Minibinder substitutions against a Bacteroidaceae DUF4248 protein

The binder covered a patch of helices and loops on a DUF4248 domain-containing protein from Bacteroidaceae. This surface combined a tryptophan, a tyrosine and a leucine with positively charged arginines and exposed loop backbone.

Target sequence: MKELIEEKKFEMRAYDKVELALLYCPGRSAESALKTLMRWIKQCQPLMQALGGIGYNVRRHRFLRQEVEQIVRHLGEP

Starting minibinder, 67 residues: SPLYGMKLLRRSLNGSEEEIIRLFEEAVEYARRERVSREWRLFVYNLFIDLMREEGIDTSEYERYLQ

The two are predicted to dock like this:
């Protein structure tokens, strides 16, 4: 039963920000998905604090693995 | 933990107006029943209301949950 549901498993690794955004917001444009994910992150104060503590760089086009781990911890898996 | 509320929010992203409203009401009921903290409730509720605005849904009735 679970095996059929988990055919496409989320991997805990570094992602382009747009790539991760599209996982969280399937069926949306890249622009809309990215805007939505970034809004969720910015509005989650504990997540922003955790990202700051590990050196998150807002200008980078990628989330590093540790940053993805924090995002998933606070927002859940895509 | 807001994880269940976020799960409902993710399910609502491509939903009809009726489905978005139903999932929001489920998130409200869950948060009250499980005594989710005010900080995490408001985080989830604000995101749902933002989605409703993007979809053209009148949010005036639902904004009371932000108080």
């Amino acid at each position: 039963m679970k095996e059929l549901i988990e055919e496409k498993k989320f991997e805990m690794r570094a992602y382009d920000k747009v790539e991760l955004a599209l996982l969280y917001c399937p069926g949306r444009s890249a622009e809309s998905a990215l805007k939505t994910l970034m809004r969720w992150i910015k509005q989650c104060q504990p997540l922003m604090q955790a990202l700051g503590g590990i050196g998150y760089n807002v200008r980078r086009h990628r989330f590093l693995r540790q940053e993805v781990e924090q995002i998933v911890r606070h927002l859940g898996e895509p | 933990s807001p994880l269940y509320g976020m799960k409902l929010l993710r399910r609502s992203l491509n939903g009809s107006e009726e489905e978005i409203i139903r999932l929001f009401e489920e998130a409200v009921e869950y948060a009250r029943r499980e005594r989710v903290s005010r900080e995490w409730r408001l985080f989830v509720y604000n995101l749902f209301i933002d989605l409703m605005r993007e979809e053209g849904i009148d949010t005036s009735e639902y904004e009371r949950y932000l108080q």

All structures and binding effects described here were predicted by computation, and none was measured.

In the starting model, binder helix 1 lay against target Y24, W40 and L75, while helix 3 met target W40, Q43 and their neighbours and formed salt bridges with target R28 and R39. Both chains began with a tryptophan at position 40. Substitutions always refer to the binder, and each design was built from and compared with the parent sequence, meaning the best one up to that point.

Design 1. P2->I replaced a proline at the start of helix 1 that had no steady contact with the target. The design came out behind in the prediction, and its position on the target was uncertain. The contacts did not explain the loss.

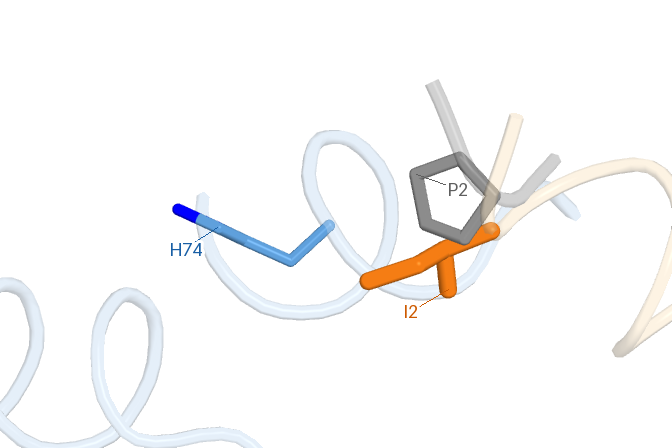
P2->I near target H74, with the old side chain in gray, the new one in orange and target residues in blue. Each close-up shows one of several predicted models, with close polar atoms joined by dashes; only those that persist from model to model count as bonds in the text.

Design 2. L3->P/E25->Y/M52->F changed a helix 1 leucine that rested on target L75, along with residues in helices 2 and 3 that lacked steady contacts. Predicted affinity fell. No reliable pose emerged. Losing the leucine was a plausible cause, although this design could not separate the three changes.

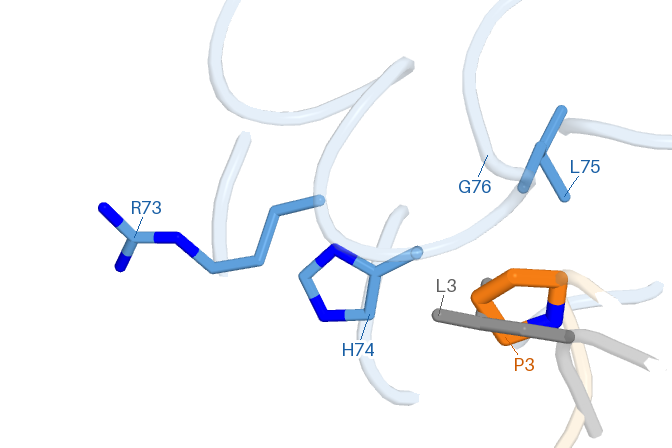
L3->P beside target R73, H74, L75 and G76.

Design 3. E25->Y alone altered a helix 2 position away from the interface. It was predicted to be neutral and was not kept. The tyrosine also stayed off the target, which suggested that the loss in design 2 came from the other substitutions.

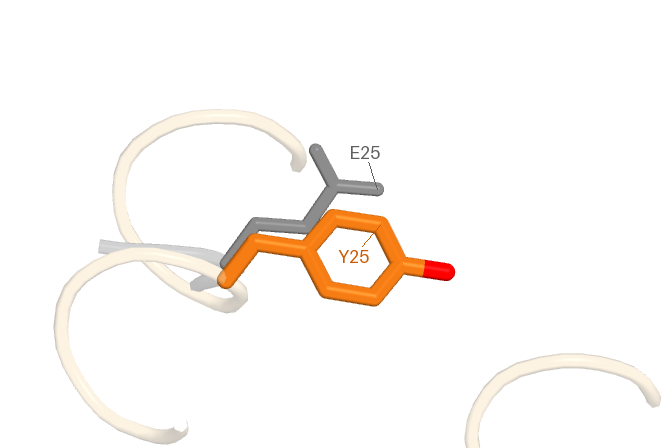
E25->Y, with no target residue close enough to draw.

Design 4. L3->Q put a polar amide in place of the leucine lying against target L75. This design was predicted to bind worse. It could not be placed with confidence, probably because glutamine is a poor partner for a nonpolar leucine.

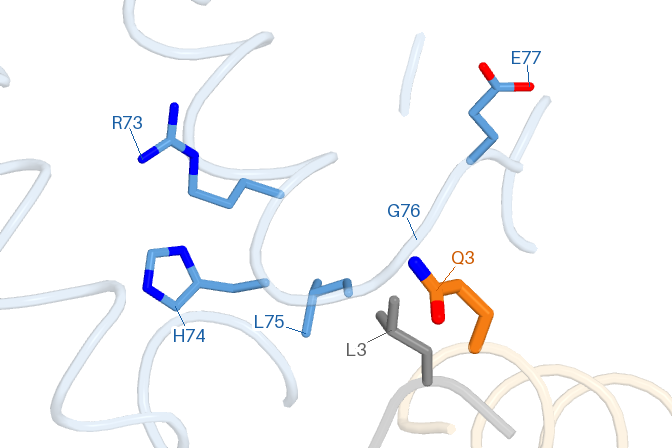
L3->Q with the target stretch from R73 to E77.

Design 5. V36->E introduced a charge into the loop between binder helices 2 and 3, where valine had no lasting target contact. Predicted affinity rose sharply, and this became the parent sequence. The glutamate made no steady contact either, so direct interactions did not explain the gain. It may have suited the loop better or favored the binder's fold.

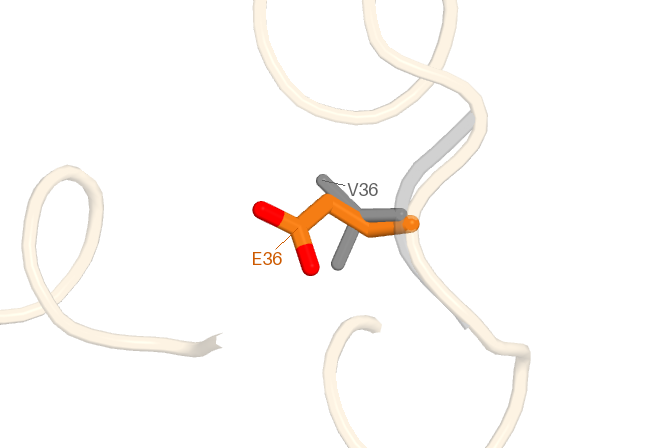
V36->E, with no target residue within drawing range.

Design 6. L3->P, now by itself, replaced the leucine packed against target L75. It came out far behind in the prediction. The proline sat against target G76 instead, and binder W40 gained a contact with target H74. The short proline ring probably could not reproduce leucine's hydrophobic fit to target L75.

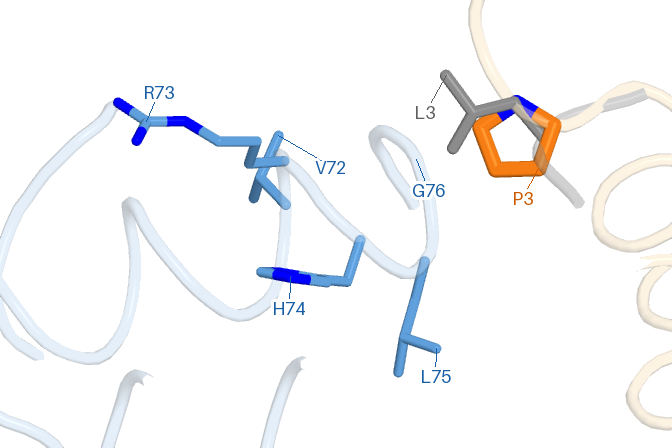
L3->P alongside target residues V72 through G76.

Design 7. P2->I/L3->P/W40->S changed a proline that grazed target H74, the leucine on target L75, and a helix 3 tryptophan lying against target C44 and P46. By the model, the design was much less likely to bind. The isoleucine still only grazed target H74, the new proline met target G76, and the serine had no steady partner. Given design 6, L3->P could have been enough to cause the loss.

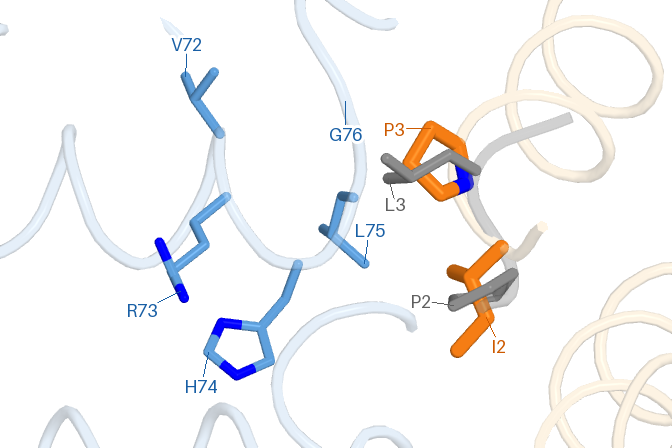
P2->I and L3->P near target residues V72 through G76.

Design 8. L13->F/F43->L/L47->K altered three hydrophobic residues. In helix 1, binder L13 had touched target C25, R28 and W40, with a hydrogen bond from its backbone to that arginine. In helix 3, binder F43 had met target Q43, C44 and L75, and binder L47 had met target R39, W40 and Q43. The combination was predicted to be strongly deleterious and gave no dependable pose. Possible causes included crowding at position 13, lost bulk at 43, and a positive charge beside target R39.

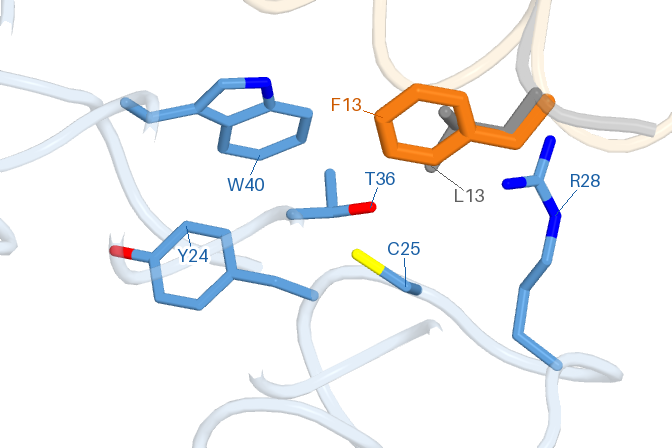
L13->F laid onto the parent's pose, with target Y24, C25, R28, T36 and W40.

Design 9. E54->Q removed the charge from a helix 3 glutamate that formed salt bridges with target R28 and R39. Predicted affinity fell. Glutamine kept only a glancing contact with target R39. Since the two side chains are similar in size, the negative charge was probably what mattered.

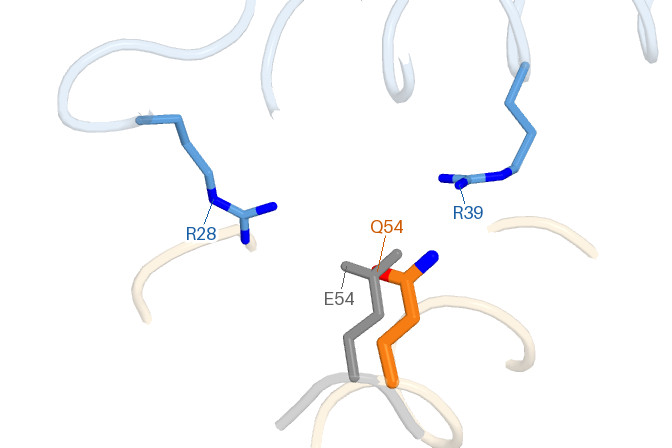
E54->Q with target R28 and R39.

Design 10. K7->R/R10->M/W40->S changed both contacting helices. The lysine had no steady partner, and the tryptophan lay against target C44 and P46. Binder R10 rested on target Y24 and W40 and hydrogen-bonded to the backbone of target L75 and E77. The design came out ahead in the prediction and became the parent sequence. Binder R7 now bonded to the backbone of target E77, binder M10 kept the aromatic contacts, and the serine made no steady contact. Positions 7 and 10 may have shared the old arginine's polar and nonpolar roles, but no single substitution could be credited.

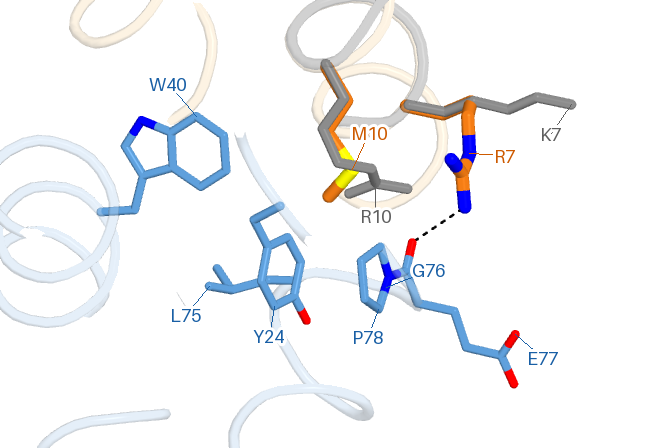
K7->R and R10->M with target Y24, W40 and L75 through P78.

Design 11. L3->P was applied to the new parent sequence, in which the leucine still met target L75. It was predicted to bind much worse. Proline only brushed target H74, L75 and G76, again suggesting that this site needed leucine's nonpolar reach.

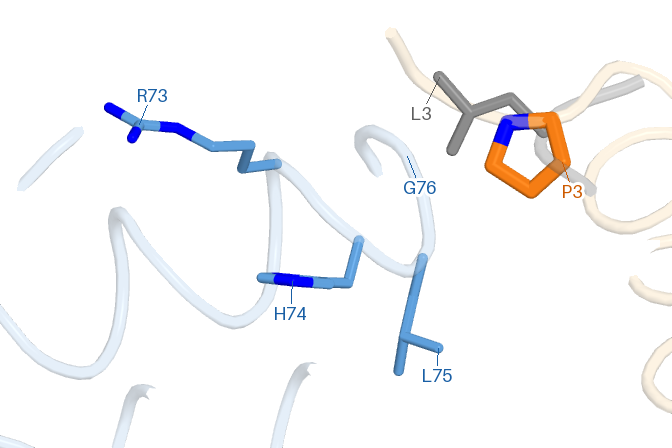
L3->P next to target R73, H74, L75 and G76.

Design 12. L3->I/R7->L/L47->Q replaced the leucine on target L75, the arginine bonded to the backbone of target E77, and the leucine on target W40 and Q43. Predicted affinity fell steeply, and the binding pose was unresolved. A leucine side chain cannot supply arginine's hydrogen bond, and the other two changes altered the shape or polarity of hydrophobic contacts, so any of them could have contributed.

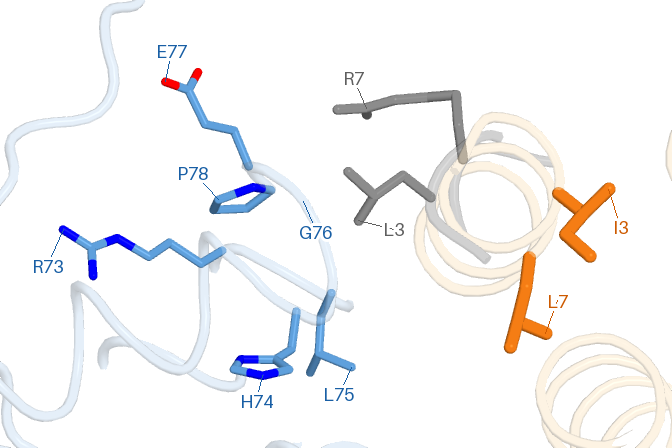
L3->I and R7->L laid onto the parent's pose, with target R73 through P78.

Design 13. M10->Q exchanged the methionine lying against target Y24 and W40 for a polar residue of similar length. Predicted affinity was essentially unchanged, and the parent sequence was retained. Glutamine kept both contacts, reached target P78 and hydrogen-bonded to the backbone of target E77, while binder D50 gained a contact with target R39. The cost of taking an amide out of water may have offset these additions.

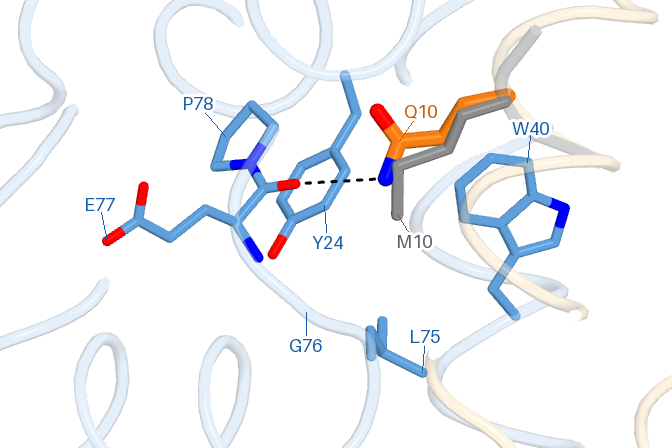
M10->Q among target Y24, W40 and L75 through P78.

Design 14. M10->R/N46->I/L47->M changed the methionine on target Y24 and W40, a helix 3 asparagine that just reached target Q43, and the leucine on target W40 and Q43. The model made this design far less likely to bind, with no trustworthy placement. Earlier parent sequences had accommodated arginine at position 10, so the helix 3 changes were plausible causes, though repulsion from binder R7 was also possible.

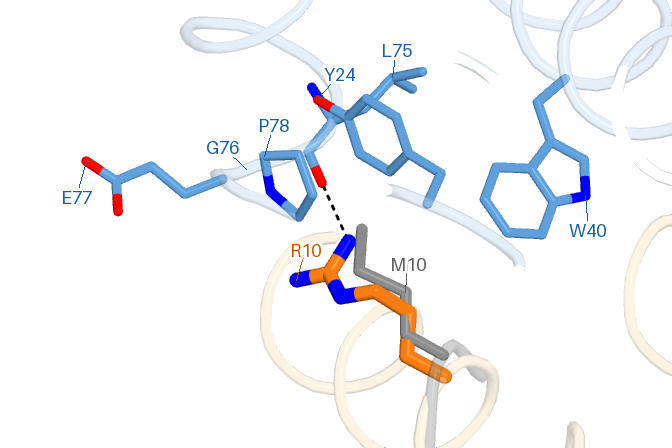
M10->R with target Y24, W40 and L75 through P78.

Design 15. L9->I/M52->F/T59->I altered a helix 1 leucine touching target W40, plus helix 3 and loop residues without steady contacts. The set was predicted to be neutral and was not carried forward. Binder I9 still met target W40 and the other two stayed off the target, suggesting that position 9 accepted either branched hydrophobic side chain.

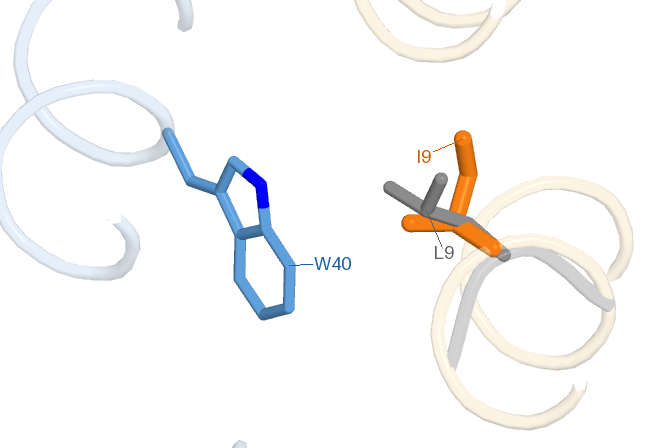
L9->I beside target W40.

Design 16. L47->A shortened the helix 3 leucine that rested against target W40 and Q43. The substitution was predicted to be strongly deleterious. The model found no convincing pose, probably because a methyl group could not fill the space beside the target tryptophan. Losing this leucine may also have contributed in designs 8, 12 and 14.

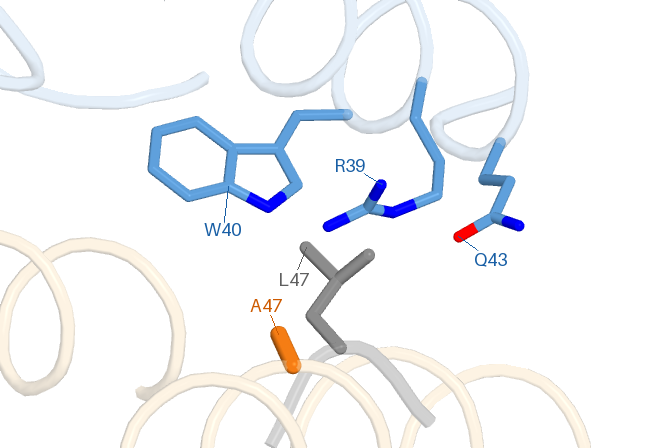
L47->A with target R39, W40 and Q43.

Design 17. L3->T/E54->Y/E55->D replaced the leucine on target L75 and the glutamates paired with target R39 and R28, respectively. The design came out far behind in the prediction, and its contacts could not be assigned reliably. Less hydrophobic surface at position 3 and lost charge at 54 would fit the earlier single substitutions, while the effect of a shorter acid at 55 remained unknown.

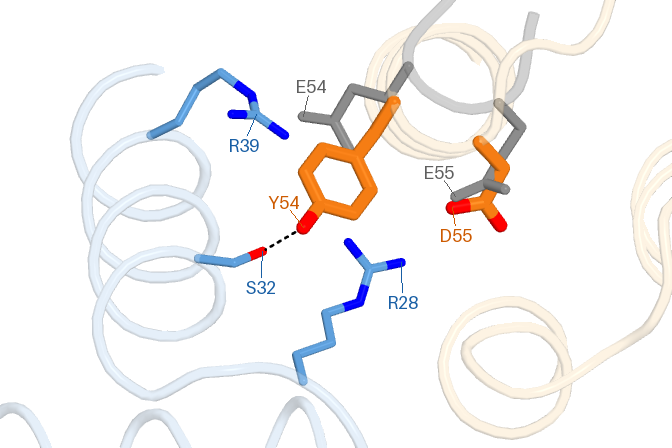
E54->Y and E55->D with target R28, S32 and R39.

The best overall was design 10, which carried K7->R/R10->M/V36->E/W40->S. It was predicted to bind far better than the starting minibinder, and its interface was modelled with confidence.

Final sequence: SPLYGMRLLMRSLNGSEEEIIRLFEEAVEYARRERESRESRLFVYNLFIDLMREEGIDTSEYERYLQ

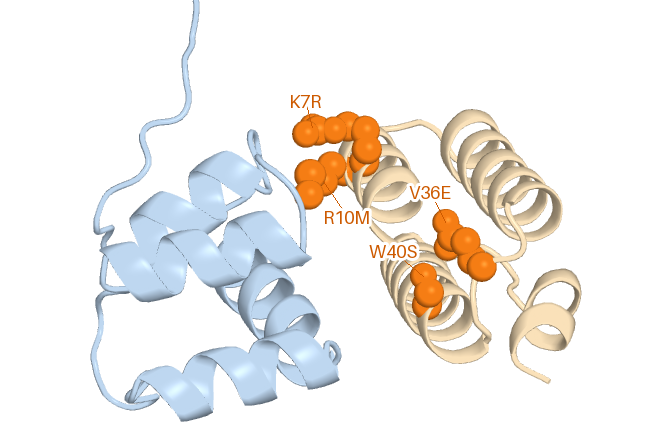
The final complex, with the target in pale blue, the binder in pale orange and side chains that differ from the start as orange spheres.

The predictions favored a binder that covered target W40 and L75 with nonpolar side chains. The clearest evidence was for leucine at binder positions 3 and 47. Binder M6, L9, M10, L13 and F43 completed that face, with glutamine tolerated at 10 and isoleucine at 9, although positions 6, 13 and 43 were never tested alone.

Around this face, the best model paired binder E54 and E55 with target R39 and R28, and a single substitution supported the need for an acid at 54. Binder R7 and N14 hydrogen-bonded to the backbone of target E77 and P26, and binder D50 to target Q43. Glutamate was favored at binder position 36, away from the interface, and the binder's own W40 was dispensable alongside K7->R/R10->M. The changes to avoid, by the predictions, were proline or glutamine at binder position 3, shortening binder L47, and neutralizing binder E54.